Engineer: The target is a sensor histidine kinase from Actinomycetes.

Target sequence: DTLVPGTAAEHVVAVLREALSNVVRHSHATRAEVSVEVAAGGLTLLVSDNGVGLGEGGRRSGLRNIEERAGRLGGSVELESAEEGGTRLHWRIPL

Starting minibinder: HIIITLLEKAKDGSLEVWRLVDPNTGFEVIVAARYVPHKSPKINRELKREMLKTLTGMIPVAVEFLPSLNN

The predicted pose of the binder on its target:
Amino acid sequence: DTLVPGTAAEHVVAVLREALSNVVRHSHATRAEVSVEVAAGGLTLLVSDNGVGLGEGGRRSGLRNIEERAGRLGGSVELESAEEGGTRLHWRIPL
Amino acid sequence: HIIITLLEKAKDGSLEVWRLVDPNTGFEVIVAARYVPHKSPKINRELKREMLKTLTGMIPVAVEFLPSLNN
């Protein structure tokens, strides 16, 4: 059994590239955290930063692409401001 | 140019943690990869390799957009 099919790496990289670009362009962060968990039920990617959160009217480039990719794979995405400050993106797909 | 440090690695392959740092600006990314025990660690290694490759390419771009790090 393979828990991470070959195309899963390409999807994770595409989402990571979009998510990190948003951190760089919009958060004033000095640090980001990336977490991936691969389990029998699916793959979870978490990207967070220590910058400003989702300010009013803030730009969210790439979020539509991230959402569409999750939808094509039967998964989901959530983006929120963290309580400590910064932004947290939760991207999940079934495997 | 990007400094990659292995912070933690479980012997059974279930967890690896890295720190990637641009030493000129101090911008850093902490990467944690957690896997359920697998029959094929080669696939997990491929995911790890592609993620680290992507992050090292992105961190230099991030420096250009973080002027507050220059003080």
């Amino acid at each position: 059994d393979t828990l991470v099919p070959g195309t899963a790496a390409e999807h994770v990289v595409a989402v990571l590239r979009e998510a990190l670009s948003n951190v760089v362009r919009h958060s004033h962060a000095t640090r980001a955290e990336v977490s991936v968990e691969v389990a029998a039920g699916g793959l979870t990617l978490l990207v967070s930063d220590n910058g400003v959160g989702l300010g009013e009217g803030g730009r969210r480039s790439g979020l539509r692409n991230i959402e569409e990719r999750a939808g094509r794979l039967g998964g989901s995405v959530e983006l929120e401001s963290a309580e400590e400050g910064g932004t947290r993106l939760h991207w999940r797909i079934p495997l | 140019h990007i400094i990659i440090t292995l912070l933690e690695k479980a012997k059974d392959g279930s967890l690896e943690v890295w720190r990637l740092v641009d030493p000129n600006t101090g911008f850093e990314v902490i990467v944690a990869a957690r896997y359920v025990p697998h029959k094929s660690p080669k696939i997990n290694r491929e995911l790890k390799r592609e993620m680290l490759k992507t992050l090292t390419g992105m961190i230099p771009v991030a420096v250009e957009f973080l002027p507050s790090l220059n003080n």

Analyst: All structures and binding changes here are computed predictions, not measurements.

Engineer: What does T56P do, in the binder's helix?

Analyst: The modelled interface is essentially unchanged. Neither threonine nor proline keeps contact with the target. Proline usually strains a helix, but no net cost shows here.

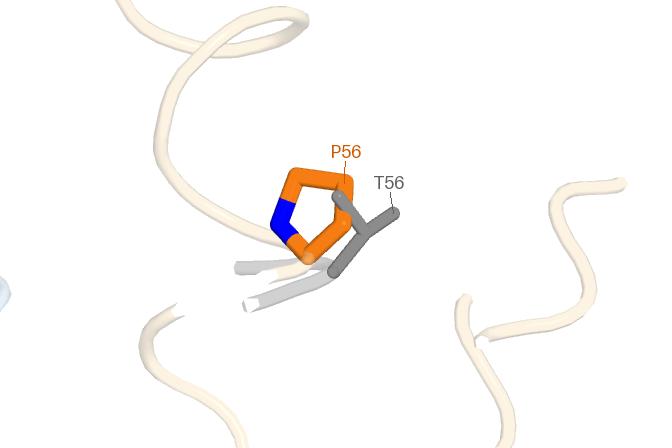
T56P has no target residue close enough to draw; in close-ups the old side chain is gray, the new one orange and target residues blue. Throughout, dashed lines are the polar contacts of just the one model drawn; some don't hold up in repeat predictions, and the text doesn't count them.

Engineer: And I30Q, in the binder's third strand?

Analyst: The modelled interface holds level. Glutamine adds a hydrogen bond to target R31 and keeps the backbone bonds to target A32 and V34. That strand pairing probably matters more than the side chain.

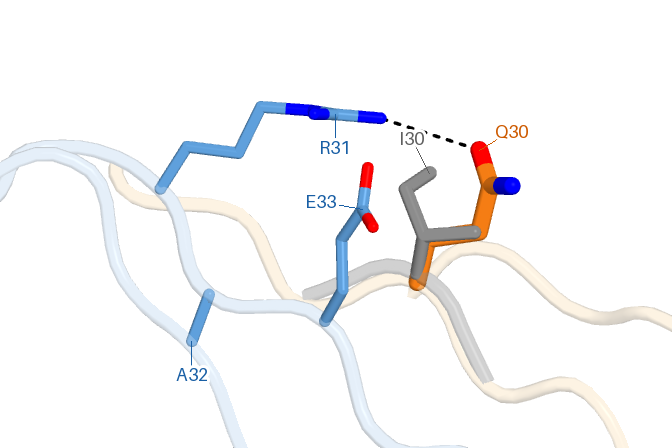
I30Q with target R31, A32 and E33.

Engineer: What about R34P, further along that strand?

Analyst: The modelled interface deteriorates. Arginine's backbone bonds to target V36 and V38, whereas proline only rests against V36. Binder V36 also loses its bond to target V38. Lacking an amide hydrogen, proline likely frays the pairing.

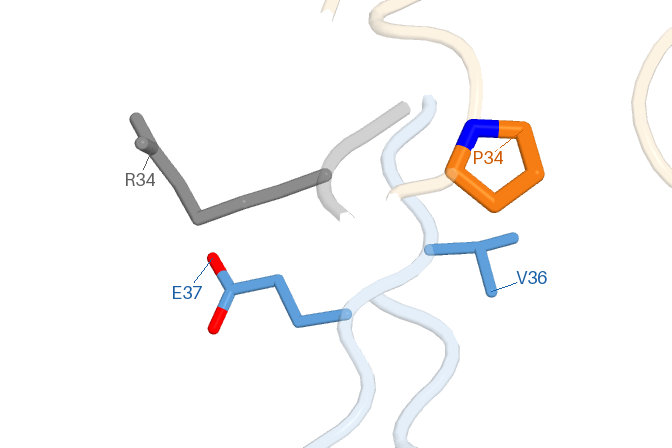
R34P with target V36 and E37.

Engineer: How does F27Y fare, at the strand's other end?

Analyst: The modelled interface deteriorates sharply. Phenylalanine lies against target A29, T30 and R31, but tyrosine meets target V24 and H28 in a shifted pose. Binder E28 loses its backbone bonds to target T30 and A32, so the added hydroxyl may be hard to accommodate.

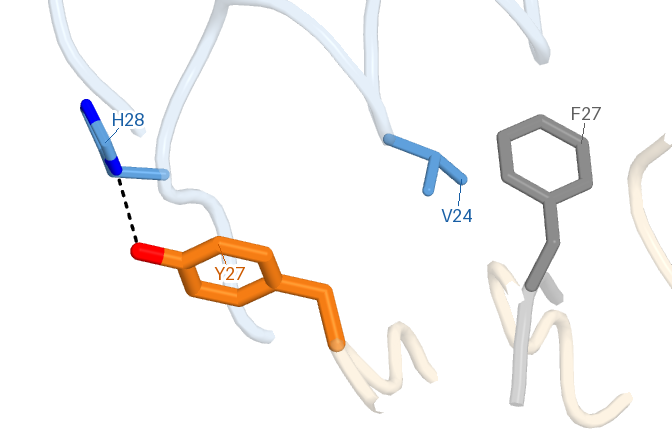
F27Y with target V24 and H28, the old binder laid onto the new pose.

Engineer: And F27Y/A33P, both in that strand?

Analyst: Here the modelled interface deteriorates, though less than with F27Y alone. Tyrosine stays on target T30 and R31 but lacks phenylalanine's contact with A29. Proline, like alanine, only grazes target V36. Why the pair costs less is unclear.

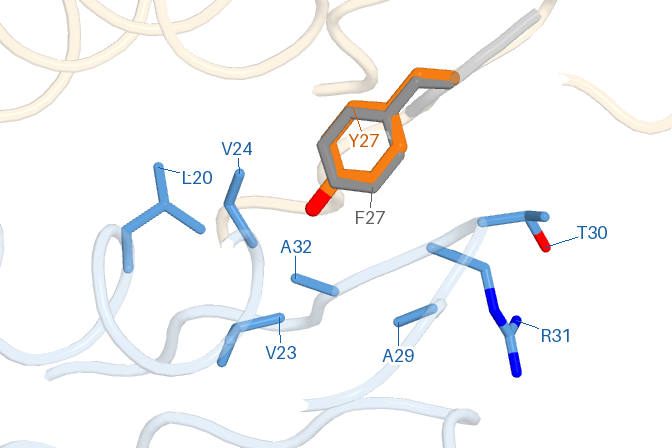
F27Y with target L20, V23, V24 and A29 through A32.

Engineer: What about K39P/A62W, in a loop and the helix?

Analyst: This variant's modelled interface deteriorates. Proline loses lysine's faint contact with target D1, while tryptophan reaches target L20 as well as alanine's partner, V24. The ring may be too bulky or the loop too constrained; the edits cannot be separated.

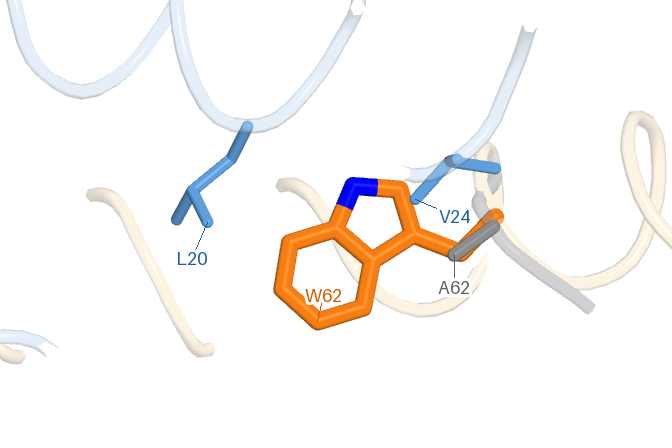
A62W with target L20 and V24.

Engineer: And A62L?

Analyst: The modelled interface improves, making this the running best. Alanine touches only target V24, while leucine covers L20, S21 and V24, and binder L66 also meets V24. A medium-sized hydrophobic side chain plausibly fills the space against this target helix better.

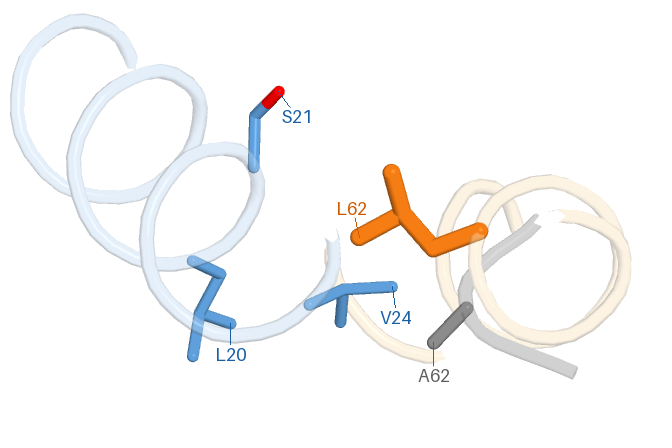
A62L with target L20, S21 and V24.

Engineer: What does adding I43K, in the binder's helix, do?

Analyst: Again the modelled interface improves, and the running best becomes A62L/I43K. Neither residue holds a steady target contact in this comparison, so the cause is unclear. The pose shifts: binder R34 gains a salt bridge with target E37, and binder L47 leaves target A9 and V12.

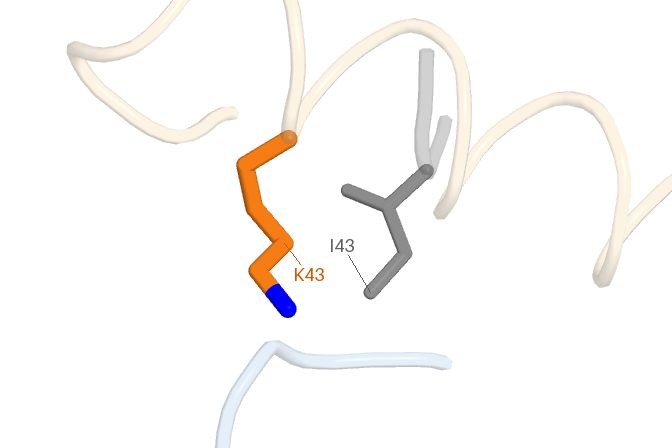
I43K, the old binder laid onto the new pose, with no target residue close enough to draw.

Engineer: How about K53W/F65N, also in the helix?

Analyst: The modelled interface deteriorates. Lysine touches target A9 and phenylalanine lies on target R17 and L20, but neither replacement keeps a contact, and the pose shifts. Trading an aromatic ring for a small polar group could cost hydrophobic packing, though either edit may be responsible.

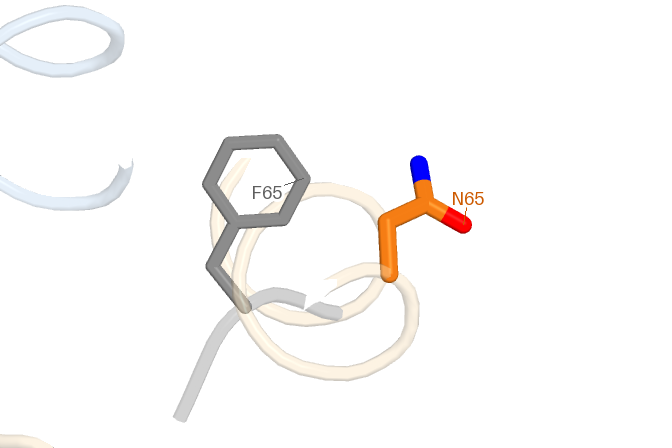
F65N, the old binder laid onto the new pose, with no target residue close enough to draw.

Engineer: And T54I, one position along from K53?

Analyst: Little changes in the modelled interface. Isoleucine keeps threonine's contacts with target V12 and V36 and adds A9, while the salt bridge to target E37 disappears. This nonpolar patch seems to accept either branched side chain.

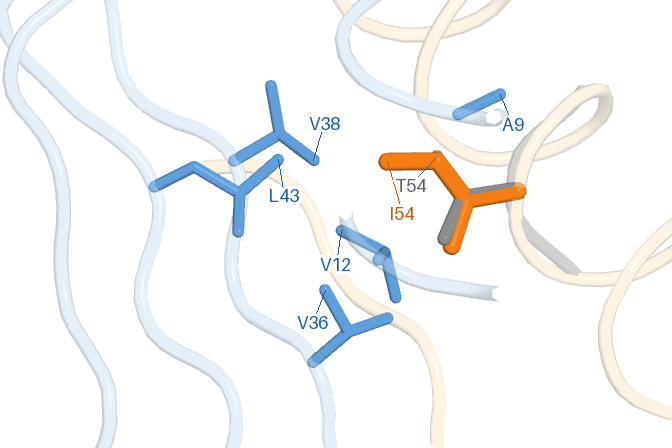
T54I with target A9, V12, V36, V38 and L43.

Engineer: What about Y35W, in the third strand?

Analyst: The modelled interface stays about the same. Both rings rest on target V38, so the larger one apparently adds little. Binder H38 and K43 reach target A40, and the bridge to target E37 is again lost.

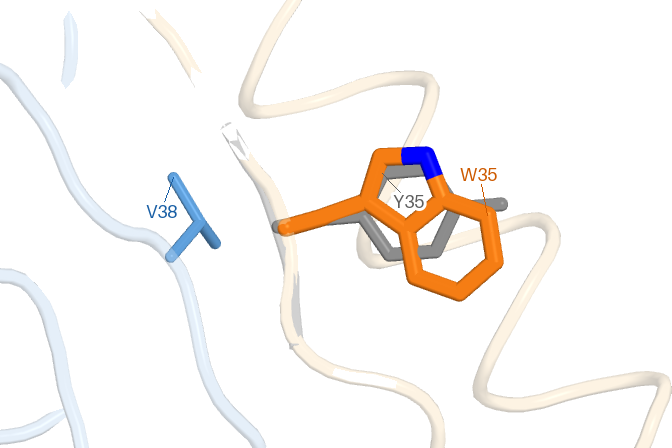
Y35W with target V38.

Engineer: And E50R, which reverses a charge on the helix?

Analyst: There is no appreciable change in the modelled interface. Arginine gives up glutamate's hydrogen bond to the backbone of target A9, keeps the contact with target V38 and reaches target L95. The sign of the charge appears unimportant here.

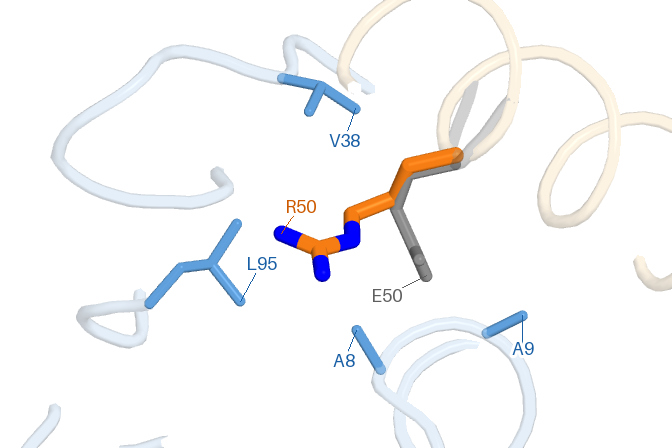
E50R with target A8, A9, V38 and L95.

Engineer: What does A33I do, in the third strand?

Analyst: The modelled interface deteriorates. Both residues only brush target V36, yet the pose shifts, moving binder L47 from target V38 to A9 and V12. Extra bulk might disturb the binder's own packing, but the direct contacts do not explain it.

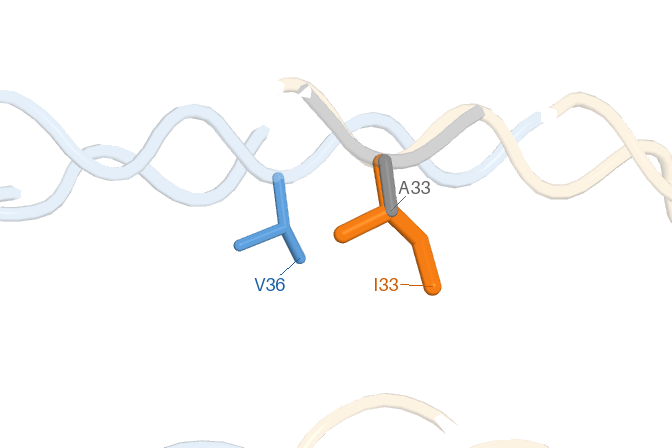
A33I with target V36.

Engineer: And V31Y, on the same face of that strand?

Analyst: With this edit the modelled interface deteriorates. Tyrosine presses on target V34, which valine only skims, but binder V29, K53 and T54 lose their contacts with target A32, A9 and V12, respectively. The ring may wedge the surfaces apart.

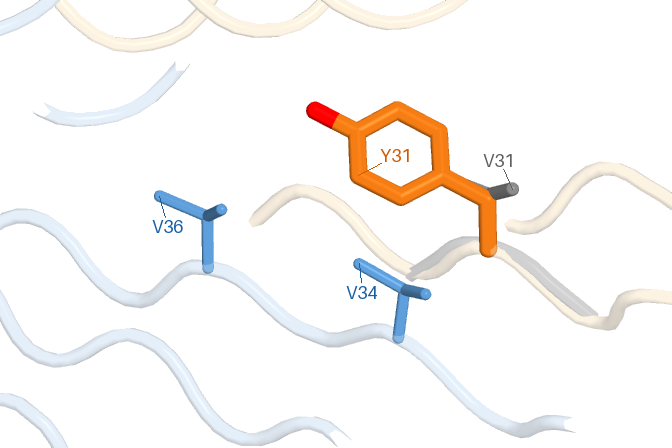
V31Y with target V34 and V36.

Engineer: What about F27N/N70D, in the strand and the C-terminal tail?

Analyst: The modelled interface improves, and both edits join the running best. Asparagine touches target T30, as phenylalanine does. Position 70, previously without steady contact, forms a backbone hydrogen bond with target A29, and binder L69 settles onto target A29 and T30. A smaller residue 27 may make room for the tail, but neither edit can be credited alone.

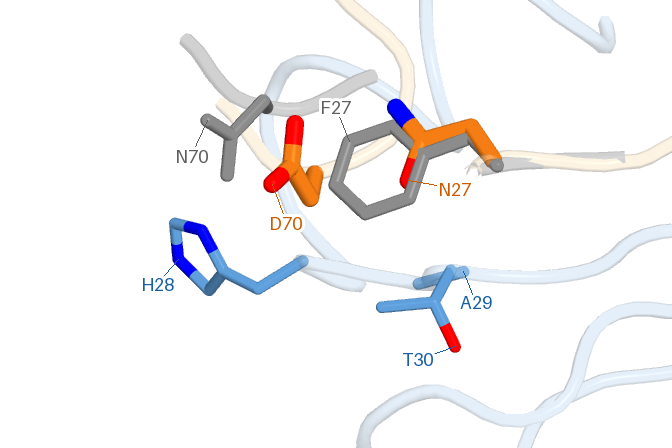
F27N/N70D with target H28, A29 and T30.

Engineer: And L69A, in that tail?

Analyst: The modelled interface deteriorates greatly. Leucine lies across target A29, T30 and R31, whereas alanine holds no contact and the binder adopts a different pose. Leucine's nonpolar bulk probably anchors the tail.

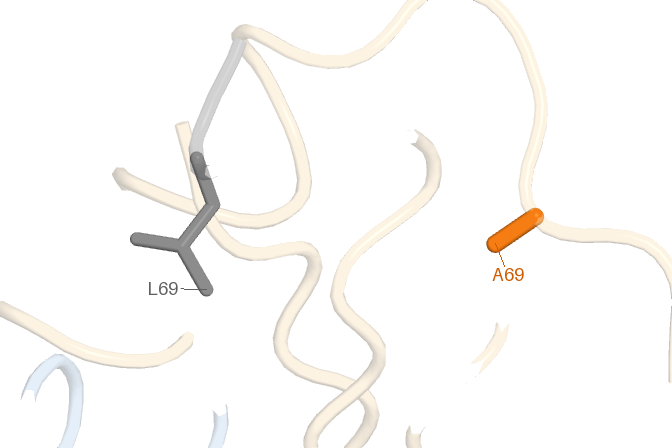
L69A, the old binder laid onto the new pose, with no target residue close enough to draw.

Engineer: Which design is best overall?

Analyst: The one carrying F27N/I43K/A62L/N70D. Its modelled interface improves greatly over the start and is predicted with confidence.

Final sequence: HIIITLLEKAKDGSLEVWRLVDPNTGNEVIVAARYVPHKSPKKNRELKREMLKTLTGMIPVLVEFLPSLDN

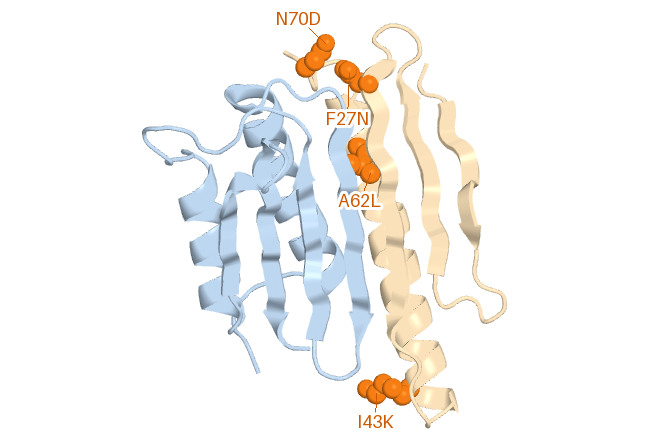
The final complex, target pale blue and binder pale orange, with side chains that differ from the start as orange spheres.

Engineer: What does this target want from a binder?

Analyst: The predictions favor a strand whose backbone, at binder positions 28, 30, 32, 34 and 36, pairs with target T30 through V38. Side chains can vary at binder 30 and 35, while compact ones suit 31 and 33.

They also favor a helix covering the target's nonpolar face, with binder L47, T54, M58, V61, L62 and F65 spread over target V12, L16, L20, V24 and the neighboring strand. Leucine beats alanine at binder 62, although in the final pose it sits on target L16. Binder E64 forms a salt bridge with target R17, while the bridge to target E37 appears dispensable. Lysine is favored at binder 43, for unclear reasons.

At the tail, the predictions favor L69 against target A29 through R31, with N27 and D70 kept as a pair. They argue against proline at binder 34, tyrosine at 27 or 31, isoleucine at 33, the pairs K39P/A62W and K53W/F65N, and trimming L69 to alanine.